Student: What surface does this minibinder cover on its target, the reverse transcriptase RNase H-like domain-containing protein from Austropuccinia psidii MF-1?

The target sequence, possibly a single domain: MPDLKIPFKLYIDASGDELGAALLQVQIINHEPVEGPICFISRKIKPTEARYGESHMECLCLVWALEKLNYFLEGCVYEVKTDCSAVK

The starting binder: PKIIYRMITRIIIHKGDGKMVIDIDIELDDKGRVKAKVEVKDDDGKTIYEDEIRMKAKKANLTREQQRNIVREFLREKVMPKILKFLKKLAKEN

In silico complex, binder last:
């Protein structure tokens, strides 16, 4: 079970025709910080989604990941790392 | 009105040495009113998006789990689509 006091790290990748996300949380094991995987998810994009540009595809991936992982991510802090050019 | 359930979510989106911070504060009161305050700040701390979204849920003797589910559904169905629309707009402007 994830520790809700420690921030989550969410890695997203919208590459090719797939969306991917990895949810991790930093945990203290034997007095050292270790990133522990919580969940990995992926899906293929739909034909209607293939019309999105690269920046929109990264936004689609972010929202999809948040919606899919919402059960784990209620009421806490998320750090998301992305290559999305929409983020300044 | 008495707040009976509150959910605060912060999303920090990193790109290179820049960042964007999305703050979402959702409150459910004892009259069944749900309110979200959304704020998006850029790397300089400037607010680049701000919104307040409201919904009325059926007032009842809600369990804690029912309150949580109302707020989670509100986030997914009413709040996140607006945030996504804003992010898509920024992507097009780049």
């Amino acid at each position: 079970m994830p520790d809700l006091k420690i921030p989550f790290k969410l890695y997203i990748d919208a590459s090719g025709d797939e969306l991917g996300a990895a949810l991790l949380q930093v945990q203290i094991i034997n007095h050292e910080p270790v990133e522990g995987p919580i969940c990995f998810i992926s899906r293929k994009i739909k034909p209607t989604e293939a019309r999105y540009g690269e920046s929109h595809m990264e936004c689609l991936c972010l929202v999809w990941a948040l919606e899919k992982l919402n059960y784990f991510l209620e009421g806490c802090v998320y750090e998301v790392k992305t290559d999305c050019s929409a983020v300044k | 009105p008495k707040i009976i359930y509150r959910m605060i979510t912060r999303i920090i989106i990193h790109k290179g040495d820049g960042k964007m911070v999305i703050d979402i504060d959702i409150e459910l009161d004892d009259k069944g009113r749900v309110k979200a305050k959304v704020e998006v700040k850029d790397d300089d701390g400037k607010t680049i998006y701000e919104d307040e979204i409201r919904m009325k849920a059926k007032k009842a003797n809600l369990t804690r789990e029912q309150q949580r589910n109302i707020v989670r559904e509100f986030l997914r169905e009413k709040v996140m689509p607006k945030i996504l629309k804003f992010l898509k707009k920024l992507a097009k402007e780049n």

Tutor: It covers a helix, a strand and the loop joining them. The binder's first strand pairs with the target's C76, Y78 and V80, while its helix lies along the target's helix, from H56 to Y71. All structures and binding effects here come from prediction, with no laboratory measurement behind them. Each step mutates the template, meaning the best binder so far.

Student: Briefly, what do L87A and A91N do to binding?

Tutor: They are predicted to impair it greatly. In the template's helix, L87 rests against the target's C59 and A91 against S55. The variant cannot be placed reliably, so its contacts are unknown. Shrinking the leucine may leave a gap, or asparagine may fit poorly.

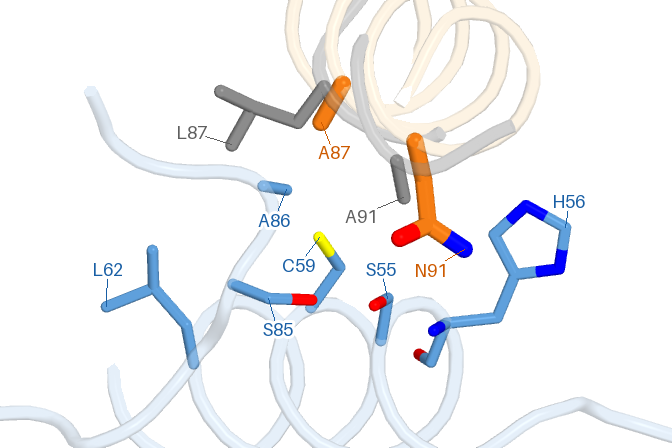
L87A and A91N near target S55, H56 and C59, with the variant laid onto the earlier pose, old side chains gray, new ones orange and target residues blue. In every panel, a dashed line is a polar contact in that particular model; only those that persist from model to model count as bonds in the text.

Student: Rank T9W, R76T and L84F against the template.

Tutor: The template is predicted to bind far more strongly. Its strand residue T9 meets target Y78, and its helix residues R76 and L84 meet E67 and the C59/V63 patch, respectively. Two new aromatic rings could crowd the interface, but there is no trustworthy pose to check.

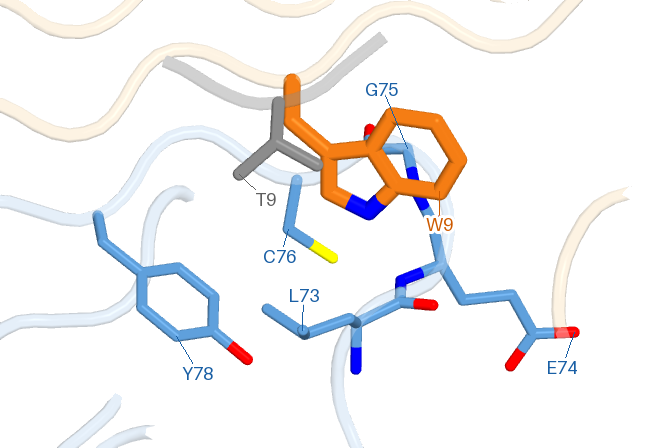
T9W beside target L73, E74, G75 and Y78.

Student: Weaker or stronger with L75N?

Tutor: Much stronger in the prediction, so this becomes the template. L75, in the binder's helix, has no lasting target contact, whereas N75 hydrogen-bonds to target E74. An amide plausibly suits that acidic loop better than a greasy side chain. The gain comes despite binder T9 leaving Y78, M80 leaving L66, and R68 losing its salt bridge to E74.

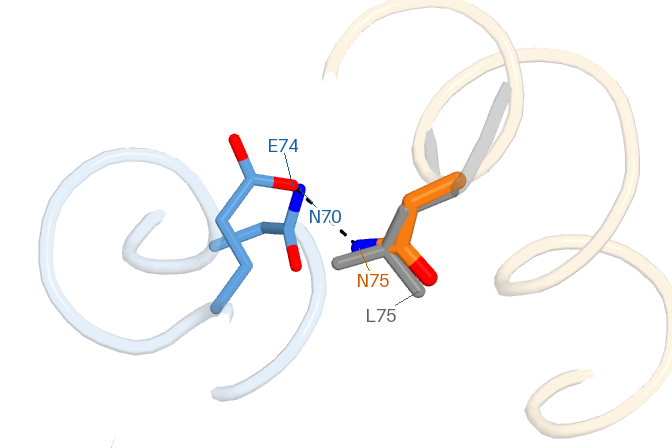
L75N near target N70 and E74, with the old binder laid onto the new pose.

Student: Is the binder worse after T9Y, I13L and L84R?

Tutor: Yes, its predicted binding is far worse, and the pose shifts. Y9 leans on target L73, giving up threonine's hydrogen bond to the G75 backbone. L13 keeps isoleucine's contacts with L62 and V80 and adds V87. R84 forms a salt bridge with E67 but loses leucine's contact with L66. The lost hydrogen bond and the charge beside a hydrophobic patch are both suspects.

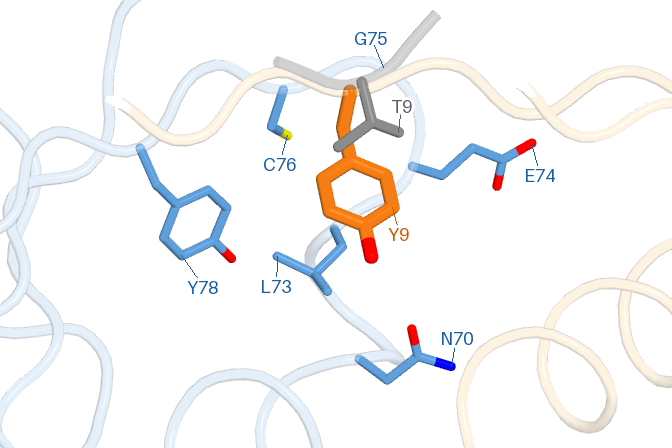
T9Y beside target L73, E74, G75 and Y78.

Student: What about H14K, N75L and A91K?

Tutor: They sharply impair predicted binding. On the binder's strand, K14 turns histidine's hydrogen bond with target E79 into a salt bridge and adds backbone pairing with T82. K91 touches H56 and C59, as the template's alanine does. L75 only grazes L73 and cannot hydrogen-bond to E74. That reversal is the likeliest cause, given how asparagine fares alone.

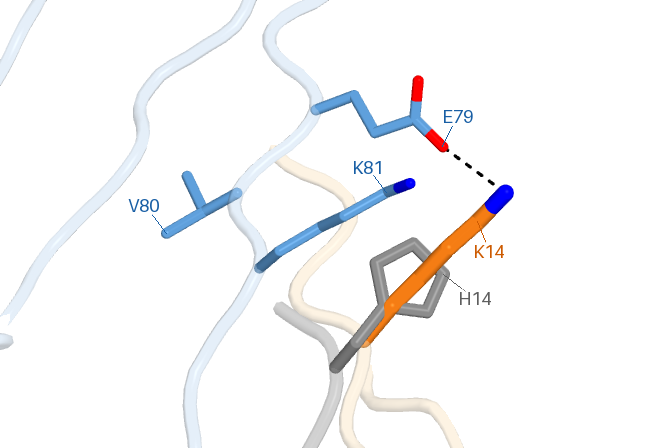
H14K beside target E79, V80 and K81.

Student: Which binds more strongly, the template or a variant with H14L and D43N?

Tutor: The variant appears stronger in the model, and both mutations carry forward. L14 gives up target E79, lies against K81 and extends the backbone pairing to T82. Nearby, binder I13 reaches V87, and K15 reaches D83 and V87. N43, in a binder loop, brushes target K88, where aspartate has no steady partner. The longer pairing may help, though neither mutation is isolated.

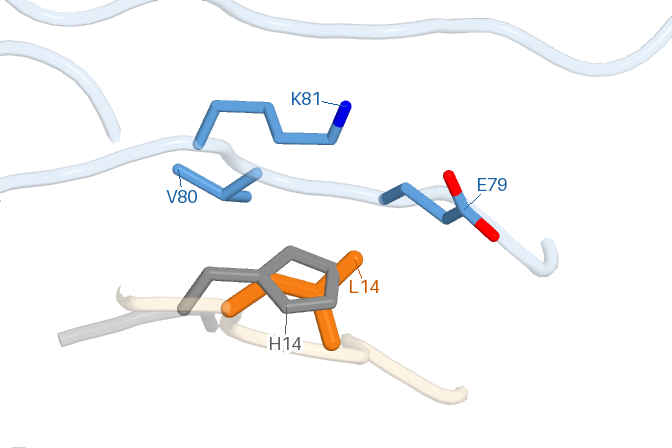
H14L beside target E79, V80 and K81.

Student: Do R72M and L84M make it weaker or stronger?

Tutor: Weaker, by prediction. In the binder's helix, R72 hydrogen-bonds to the backbone of target Y71 and forms a salt bridge with E74; methionine merely touches E74. Binder N75 also loses a hydrogen bond to N70. M84 retains leucine's contacts with V63, L66 and E67, so I suspect the missing polar interactions.

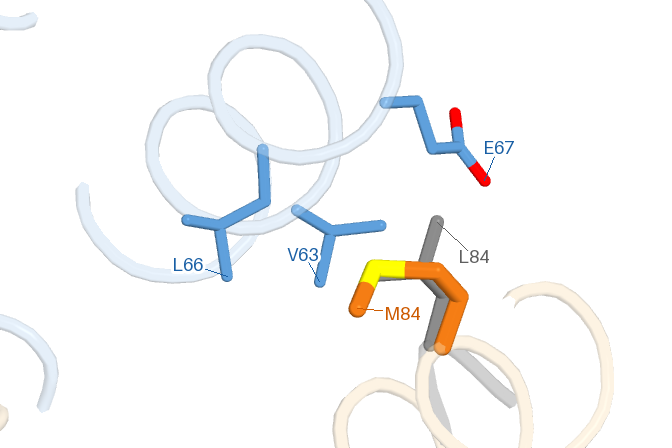
L84M against target V63, L66 and E67.

Student: Is it a worse binder with I8V and K19D?

Tutor: Yes, it is expected to bind worse. Either residue at strand position 8 only skims target G75 and C76. On the second strand, D19 loses lysine's faint contact with V87 and K88. Binder L14's backbone bond to T82 and I13's contact with V87 also disappear, suggesting that this end loosens, though the contacts don't say why.

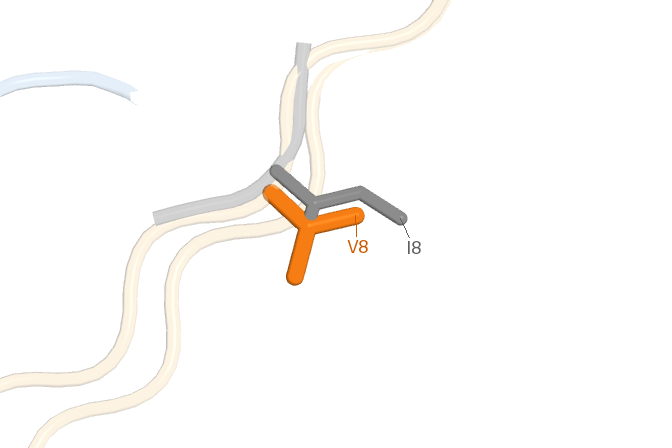
I8V, with no target residue close enough to be drawn.

Student: In brief, how do M20L and K88R affect binding?

Tutor: They have essentially no predicted effect, and the template stays. Position 20, on the second strand, still touches target V87, and helix position 88 still touches V63. Both swaps preserve the side chain's character.

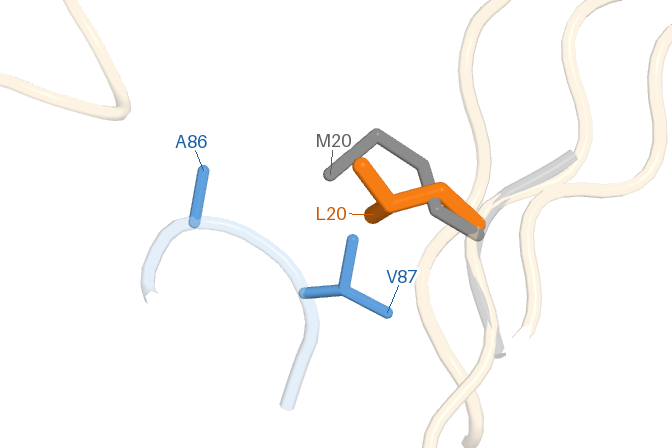
M20L beside target A86 and V87.

Student: How does R10Q rank against the template?

Tutor: Their predicted binding looks equivalent, so R10 stays. Glutamine keeps the backbone hydrogen bonds to target C76 and Y78 and the contact with V77. Strand pairing uses main-chain atoms, which probably makes the charge dispensable here.

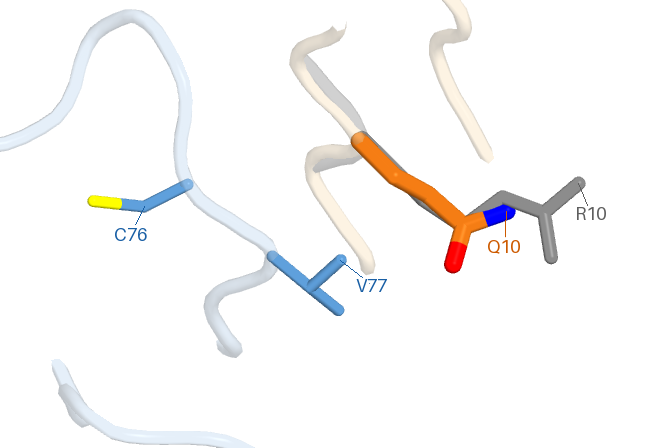
R10Q beside target C76 and V77.

Student: Weaker or stronger with L14K, R72K and R76E?

Tutor: Stronger, as modelled, and all three enter the template. K14 trades leucine's contact with target K81 for a salt bridge to E79, retaining the backbone pairing. K72 keeps the salt bridge to E74 but lets go of Y71. Where R76 grazes N70, E76 sits against E74, putting like charges together. The new salt bridge might outweigh that repulsion, but the credit cannot be divided.

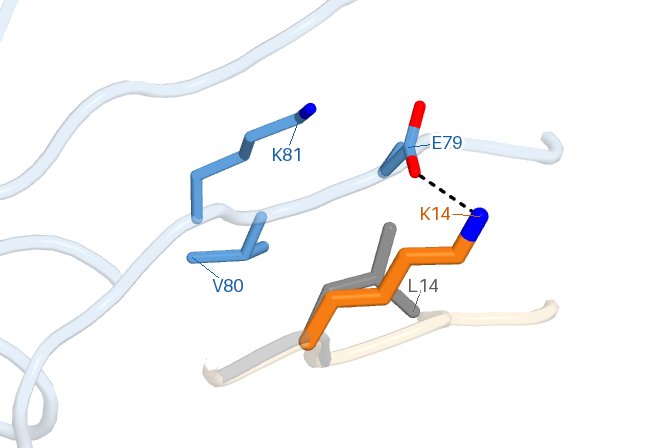
L14K beside target E79, V80 and K81.

Student: Does it bind worse after R10M, I12L and M20R?

Tutor: Yes, worse in the prediction. M10 and L12 keep their backbone bonds to the target's strand. R20 stays against V87 and adds a hydrogen bond to the A86 backbone. These contacts don't explain the decline. Leucine favors strands less than isoleucine does, which might contribute.

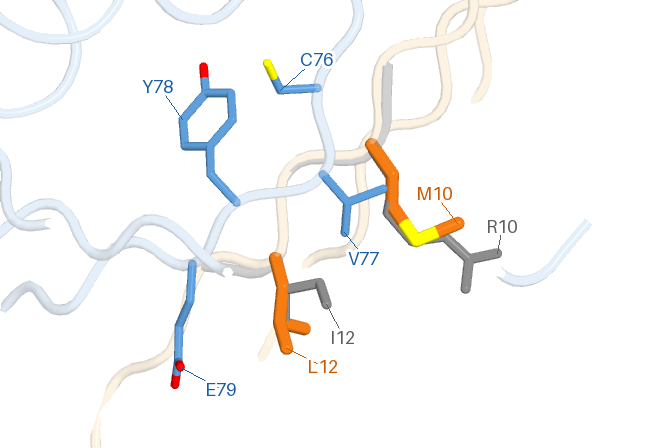
R10M and I12L along target C76, V77, Y78 and E79.

Student: And I11W, briefly?

Tutor: It severely impairs predicted binding. I11, on the binder's strand, sits against target Y78. Tryptophan keeps that contact and reaches L66, but binder L84 loses L66 and E76 loses E74. The large ring probably wedges the binder's helix away from its place.

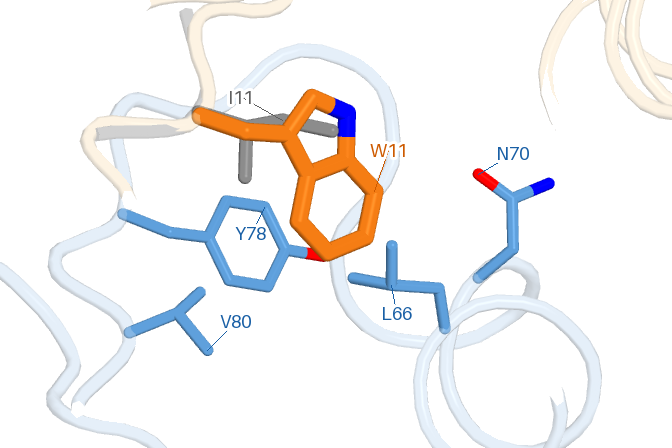
I11W among target L66, N70, Y78 and V80.

Student: Rank I12W against the template.

Tutor: Neither is predicted to be stronger, so I12 stays. Tryptophan preserves the backbone bonds to target Y78 and V80 and adds contact with E79. Neighboring side chains on a strand point in opposite directions, so position 12 likely has room that position 11 lacks.

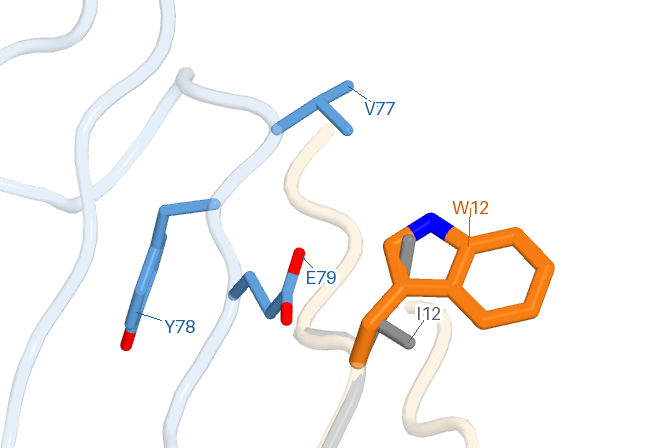
I12W beside target V77, Y78 and E79.

Student: Is the binder weaker or stronger with K14Y, N43Q and L84R?

Tutor: Far weaker, the model predicts. Y14 lies against target E79 and K81 but loses the salt bridge and the backbone bond to T82. Q43 loses asparagine's slight contact with K88. R84 keeps V63 and E67 but again abandons L66. Arginine may suit that patch poorly, although it never appears alone.

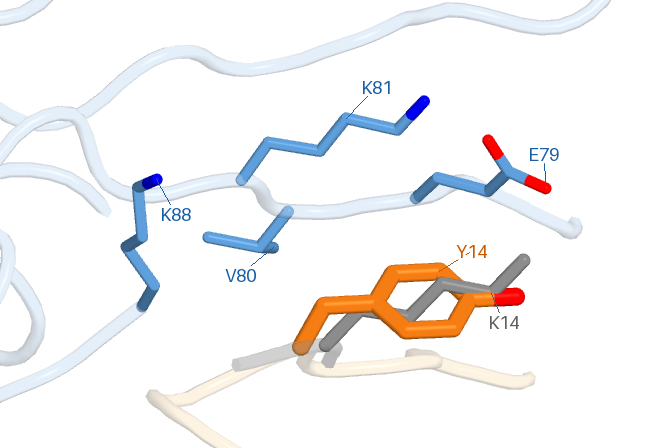
K14Y beside target E79, V80 and K81.

Student: Is it worse after K14L and K19S?

Tutor: No, predicted binding is about the same, and the template stands. L14 exchanges the salt bridge with target E79 for contact with K81, keeping the backbone bonds to V80 and T82. S19 pairs its backbone with K88, which lysine only brushes. Either the salt bridge matters little or the new contacts compensate.

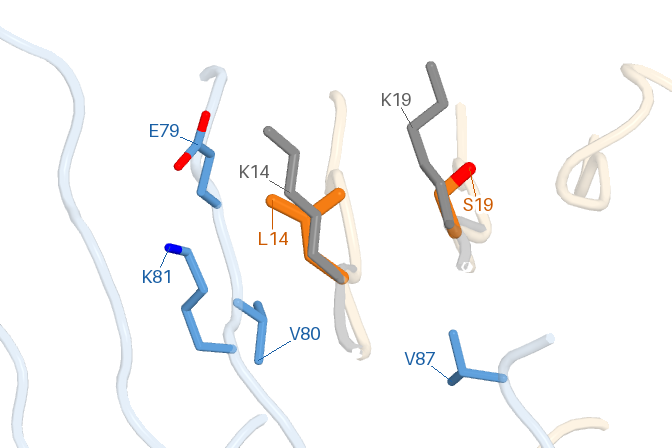
K14L and K19S near target E79, K81 and V87.

Student: What do T9H, I11F and N94S do to binding?

Tutor: They are predicted to impair it heavily. In the template, T9 hydrogen-bonds to target G75, I11 meets Y78, and the terminal N94 skims S85, A86 and K88. No dependable pose emerges for the variant. Crowding by the new rings would fit the earlier results at positions 9 and 11.

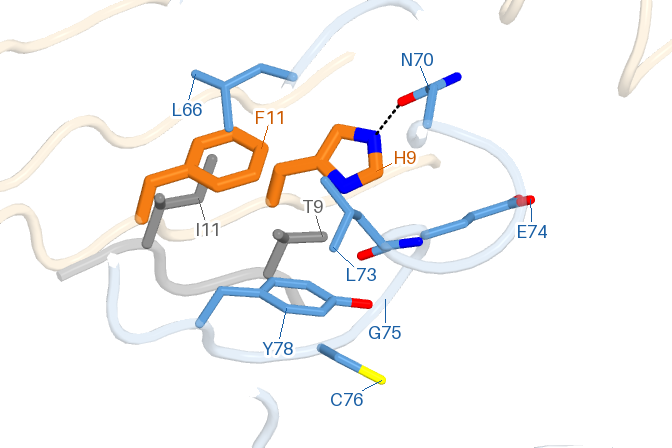
T9H and I11F near target L66, G75 and Y78.

Student: Which design comes out best overall?

Tutor: The template from step 11, which differs from the start by H14K, D43N, R72K, L75N and R76E. It is predicted to bind far better than the starting binder, with a confidently modelled interface.

Its sequence: PKIIYRMITRIIIKKGDGKMVIDIDIELDDKGRVKAKVEVKDNDGKTIYEDEIRMKAKKANLTREQQRNIVKEFNEEKVMPKILKFLKKLAKEN

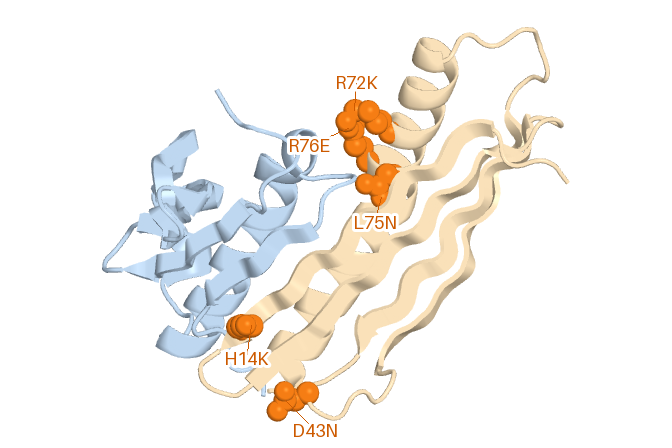
The final complex, with the target pale blue, the binder pale orange and side chains that differ from the start as orange spheres.

Student: So what does this target want from a binder?

Tutor: The predictions favor a strand whose positions 10, 12 and 14 pair with the target's backbone from C76 to T82. Side chains there have some freedom: glutamine is tolerated at 10, tryptophan at 12, and lysine or leucine at 14.

Beside target E74, they favor polar partners. Asparagine at binder position 75 is the clearest single gain, and a positive charge at 72 appears useful.

The hydrophobic surface favors aliphatic side chains: binder I11 against Y78, I13 against L62 and V80, and L84 against V63 and L66. Position 9 seems to suit a small threonine that can hydrogen-bond to G75.

Avoid tryptophan at 11 and leucine at 75. Be wary, too, of rings at 9, phenylalanine at 11, replacing L84, or pairing L87A with A91N, though the evidence for those comes only from combined mutations.